Side-chain replacements in a minibinder against a glutathione peroxidase

The target is a glutathione peroxidase from Agaricales.

Target sequence: MFPRALYSRLPLHRPRPSSSSFVLSASFFASLFHIQPAASMSVKELVDSAIAENKIAIFSKSWCPYSKKAKALFAEEFPQVQTTIFELDERDDGSAIQEYLLKVSGQRTVPNIFVNGQHVGGSDDVRASFNQGKLAQLVNA

Starting binder sequence: SAEMEMRELAESLIRLILLAAAGGISRRTAIRRMRERINRKMRKYRGNPESMRLLRRMMRAVETLQ

The two are predicted to dock like this:
Amino acid sequence: MFPRALYSRLPLHRPRPSSSSFVLSASFFASLFHIQPAASMSVKELVDSAIAENKIAIFSKSWCPYSKKAKALFAEEFPQVQTTIFELDERDDGSAIQEYLLKVSGQRTVPNIFVNGQHVGGSDDVRASFNQGKLAQLVNA
Amino acid sequence: SAEMEMRELAESLIRLILLAAAGGISRRTAIRRMRERINRKMRKYRGNPESMRLLRRMMRAVETLQ
């Protein structure tokens, strides 16, 4: 059911919708074509979409020093390009995401880095790719 | 076909919503991309009243999320 009363149930000013209200908007678009929408993404759908929708996607753990090195490289060398970071230690599905990443990339470890949909690798791999000029080509493709 | 493209558009918007809900992009980014994709179809189908009616319904729904 599309939330007909979405606007009327919000506070008088326009704060951002809650997560439930935002997800319910998917039902509107699904109803236009009789699509059966999932209530949430599977791990596969989440990871595949995250890689496809983010120019730079880093799967990391918040405590990991190699993850910090990779983040710093993108911040310093590509400051105009948004880097999207998934802290797997801060997610309930973090282990499942890591298992799926191993399956599709061959890499279990963090940081696990994707640029423009392509697997670059870990911290050392991204540094090597940068030094060779390949990383800039991927980011700007 | 126009009908198939509208269905594919709707599916892509659903994916953006679910991805944002799962933390894979920000809500602001999701909304911006939803508007961009709808606008692109509006430009392509501006001579088709039925498609435009549907696209305007989609745009109104996106605007309630902002």

Every structure and effect described here comes from a computed prediction of the interface, not from measurement.

The first mutant modifies the binder through L16K, and its predicted affinity holds about steady. In helix 1, L16 rests against target E53, and lysine turns this contact into a salt bridge. Binder R37 loses its own bridge to E53, so one charge pair probably just replaces another. The starting sequence remains the working design.

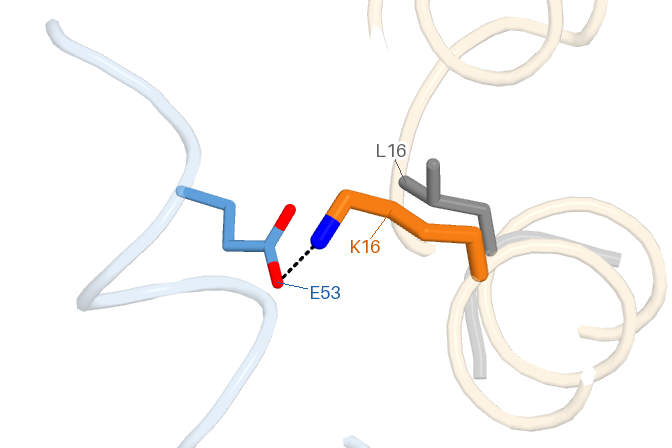
L16K beside target E53, with the old side chain in gray, the new one in orange and the target in blue. These views use one predicted model apiece and draw its polar contacts as dashes; the text counts only contacts that most of the models share.

As a result of R7Y+I17L+L54Y, much predicted affinity is lost. Beforehand, binder R7 hydrogen-bonds to the backbone of target F33, I17 lies among target F22, V23, S25, A26 and F29, and L54 meets target L32 and F33. The mutant cannot be placed reliably on the target, so contacts cannot show which replacement is responsible.

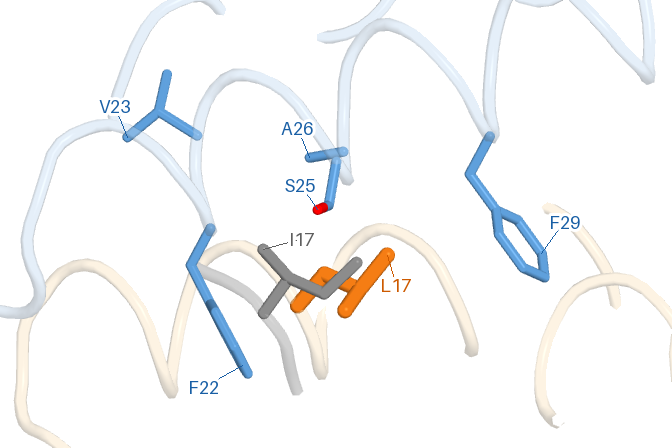
I17L with target F22, V23, S25, A26 and F29.

Swapped into the working design, A61E boosts predicted binding. In helix 3, alanine touches target F28 and F29. Glutamate keeps both contacts and adds a hydrogen bond to target S25. Its methylene groups can lie against the rings while its carboxylate reaches the serine, which plausibly explains the gain. A61E is carried forward.

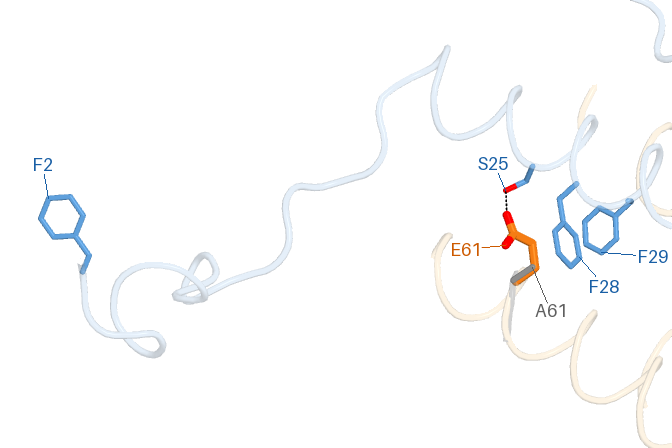
A61E with target F2, S25, F28 and F29.

Once A20Y is in the sequence, affinity is expected to be lower. Near the end of helix 1, alanine meets only target F22, whereas tyrosine also reaches target R16 and S19 and hydrogen-bonds to S18. However, binder R27 loses its hydrogen bond to the backbone of target P17, and binder I14 leaves target A26. In this setting the new contacts may not repay the rearrangement, and the mutant is set aside.

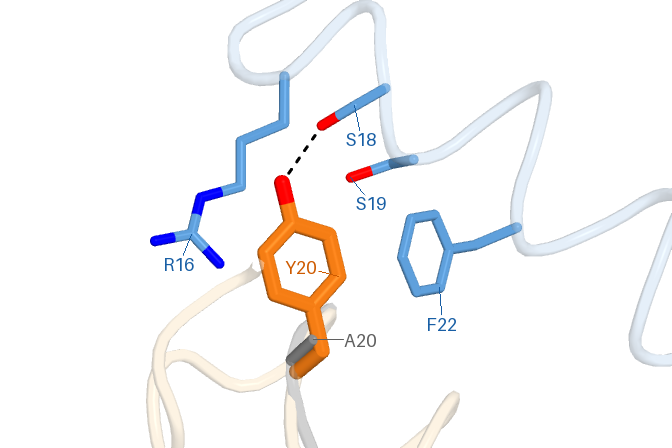
A20Y with target R16, S18, S19 and F22.

The binder bearing A10I is predicted to fall far short of the working design. This helix 1 alanine sits against target F33, and isoleucine extends to target F29 and L32 as well. Binder R7 loses its hydrogen bond to target F33, binder M58 leaves that residue, and binder E11 leaves target I35. The branched side chain seems too bulky for this closely fitted site.

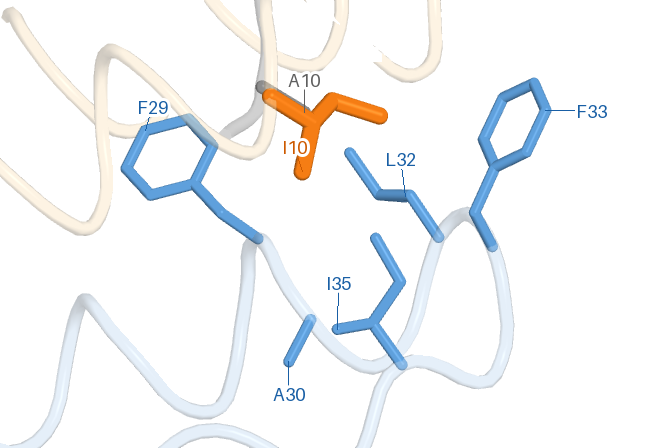
A10I with target F29, A30, L32, F33 and I35.

When the binder is modified through A20Y+R57M, its computed affinity stays about level. Tyrosine here touches only target F22, as alanine does, and binder R27 again loses its bond to target P17. In helix 3, methionine settles on target F28, which arginine only grazes. R57M may therefore offset the cost of A20Y alone, but the pair is not retained.

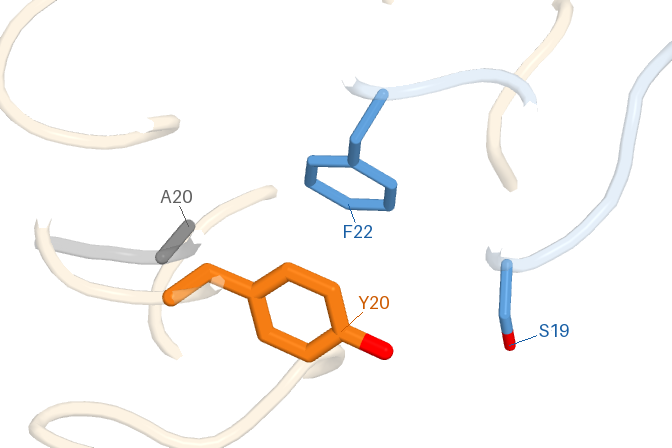
A20Y with target S19 and F22.

With L18K+R37K, a great deal of modelled affinity is lost. Binder position 18 still touches target M41, but now brings a charge against that nonpolar side chain. In helix 2, the shorter lysine fails to maintain the salt bridge from R37 to target E53. Either change could account for the loss.

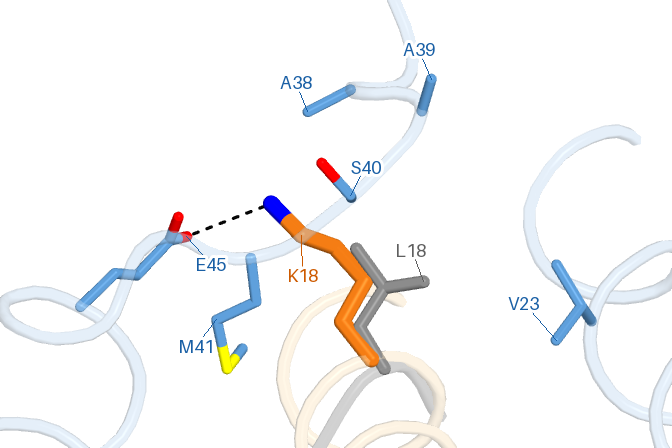
L18K with target V23, A38, A39, S40, M41 and E45.

Introduced into the working design, E11L+R15S severely impairs predicted binding. Both positions lie in helix 1. Leucine touches target I35 just as glutamate does, while serine keeps the glancing contact of arginine with target M41 but not that with S49. These small differences do not explain so large a drop.

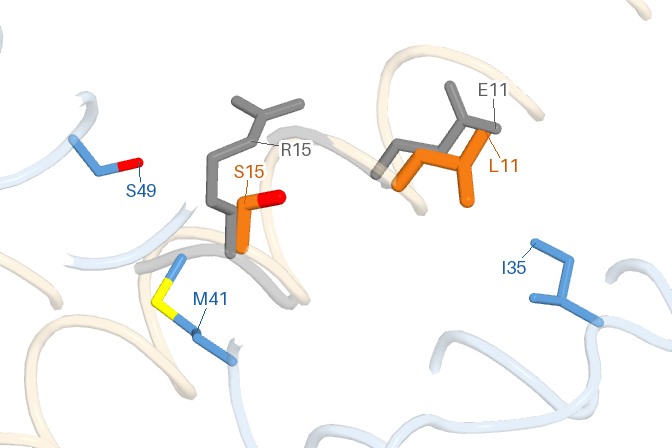
E11L+R15S with target I35, M41 and S49.

Once E61L is in place, predicted affinity is far lower. Leucine retains contact with target F29 but gives up target F28 and the hydrogen bond to S25. Together with the alanine comparison, this suggests that binder position 61 benefits from a polar tip despite its aromatic neighbours. Glutamate stays.

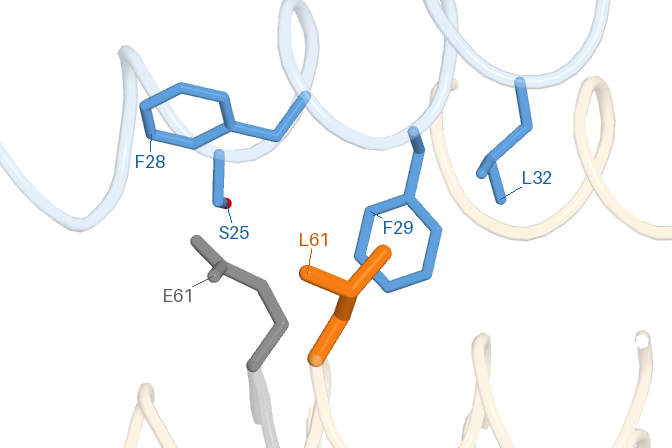
E61L with target S25, F28, F29 and L32.

The binder carrying L19M+R27Q+R57I greatly underperforms the working design in the prediction. M19 keeps the contacts of leucine with target M41, S49 and E53, but not A50. In helix 2, Q27 stays on target F22 without the hydrogen bonds that arginine makes to the backbone of target P17 and S18. I57 gains contact with target F28. The losses may outweigh that gain, though their shares cannot be separated.

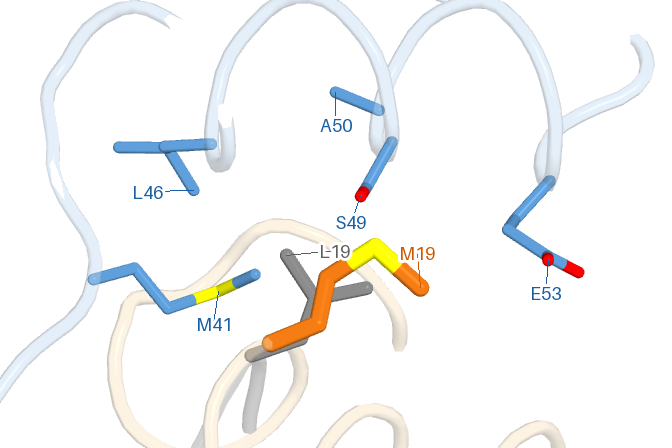
L19M with target M41, L46, S49, A50 and E53.

The binder is next modified through I14Y+R27M, and its predicted affinity falls sharply. In helix 1, tyrosine gives up the contact of isoleucine with target F29, reaching instead to target P37 and hydrogen-bonding to the backbone of A38. M27 cannot make the hydrogen bonds of arginine, and binder A20 and I31 both leave target F22. Poorer coverage of the two target rings is a possible cause.

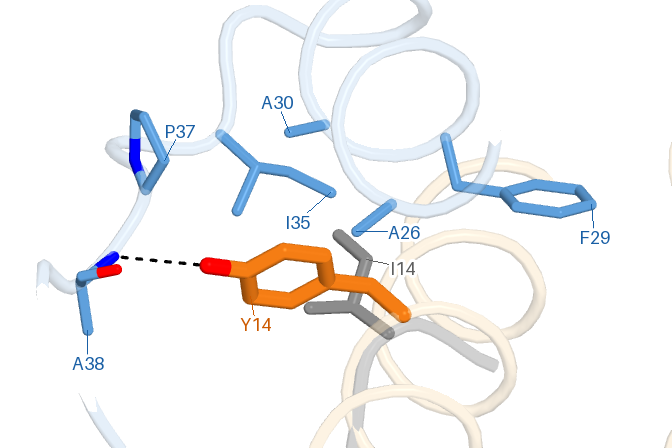
I14Y with target A26, F29, A30, I35, P37 and A38.

As a result of M58V, computed affinity is lost. From helix 3, methionine spans target F29, L32 and F33, whereas valine misses L32. Binder L54 also leaves target L32, and binder R7 no longer lies against target F33. The long, flexible side chain appears to fill this hydrophobic patch better, and it is kept.

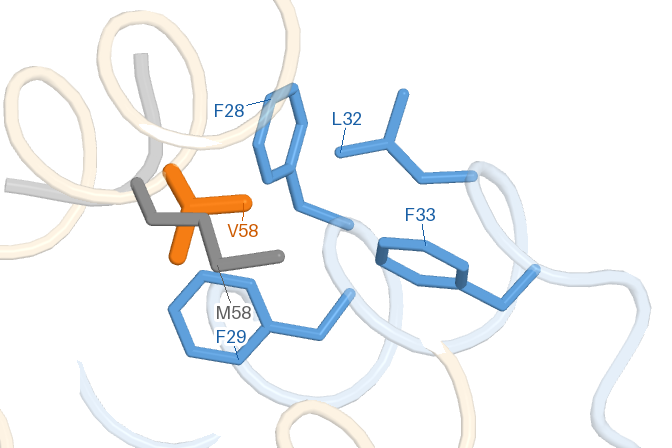
M58V with target F28, F29, L32 and F33.

Swapped into the working design, E3Y+A20Y+S51A improves predicted binding. Early in helix 1, Y3 lies against target F33, which glutamate only brushes. Y20 keeps the contact with target F22, and position 51 in helix 3 has no stable target contact before or after. Binder T29 gains a hydrogen bond to target Q82, while binder R27 loses its bond to target P17. Aromatic pairing at position 3 is a plausible contributor, given that A20Y alone is unfavorable, but no mutant isolates it. All three replacements are carried forward.

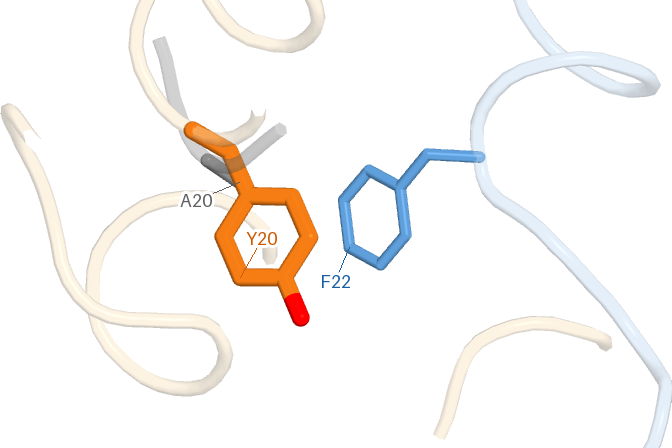
A20Y with target F22.

Once I14F+A30E+L54W is in the sequence, affinity is expected to be much lower. In the working design, I14 meets target F29, A30 and I35, binder A30 grazes target F22, and L54 meets target L32 and F33. The mutant has no dependable binding geometry, so crowding by the larger rings, or a charge near target F22, remains conjecture.

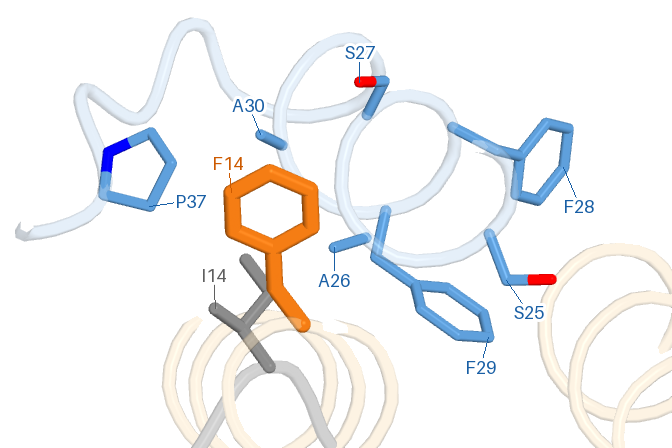
I14F, overlaid on the pose of the earlier design, with target S25, A26, S27, F28, F29, A30 and P37.

The binder bearing I17L+R27F+E61F is predicted to perform far below the working design. I17 touches target F22, S25, A26 and F29, but leucine keeps only F22. F27 loses the contact of arginine with target F22 and finds no stable substitute. F61 lies against target S25, A26 and F29 without the hydrogen bond of glutamate, echoing E61L. Binder Y3 and M6 also leave target F33, suggesting a broad disturbance.

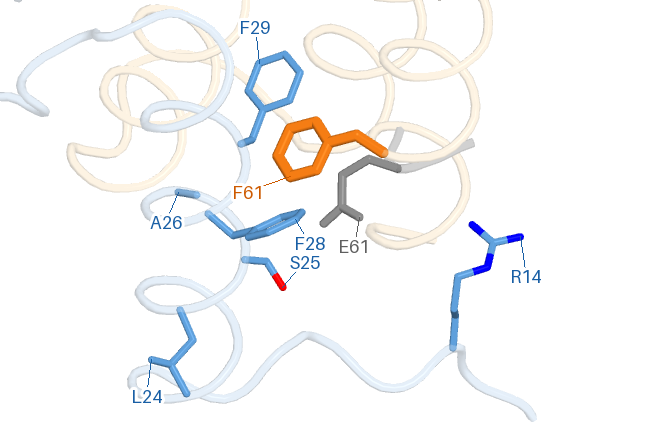
E61F with target R14, L24, S25, A26, F28 and F29.

When the binder is modified through I17A+R27F, its predicted affinity rises. Alanine keeps target F22 and A26 while giving up S25 and F29. Phenylalanine now lies against target R16, P17 and F22, where arginine touches only F22. Binder I14 and L18 both gain target A26, and binder Y20 hydrogen-bonds to the backbone of target P17. The smaller residue may let the target settle against helix 1 and the new ring, although neither replacement is tested alone. Both are carried forward.

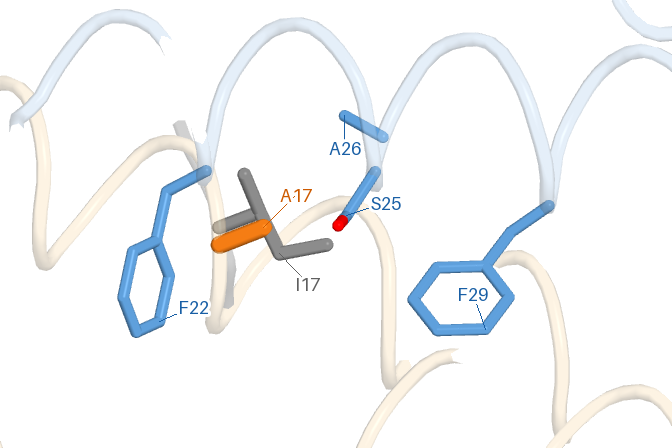
I17A with target F22, S25, A26 and F29.

The best design overall carries E3Y+I17A+A20Y+R27F+S51A+A61E and is predicted to bind far better than the starting binder.

Final binder sequence: SAYMEMRELAESLIRLALLYAAGGISFRTAIRRMRERINRKMRKYRGNPEAMRLLRRMMREVETLQ

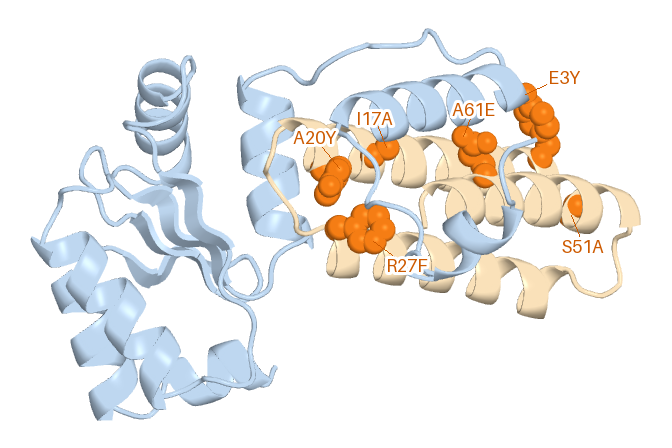
The final complex, with the target in pale blue, the binder in pale orange and the side chains that differ from the start as orange spheres.

The predictions favor a binder that covers the hydrophobic helical face of the target, from F22 to F33, with closely fitted side chains. Binder Y3, M6, R7, A10, L54 and M58 surround target F33, binder L13, I14 and M58 cover target F29, and binder A17, Y20, F27, I31 and M34 gather around target F22. Single replacements support a small residue at binder position 10, a long nonpolar one at 58, and glutamate at 61 to reach target S25. Aromatic residues at 3, 20 and 27 and alanine at 17 are favored only in particular combinations. Alongside this face, the favored design keeps leucines at 18 and 19 against target M41, and arginines at 33 and 37 paired with target E53.

The predictions argue against isoleucine at binder position 10, valine at 58, a nonpolar residue at 61, and tyrosine introduced alone at 20. Aromatic residues at 14 or 54, leucine at 17, lysines at 18 and 37, and E11L+R15S also warrant caution, although that evidence comes only from combined replacements.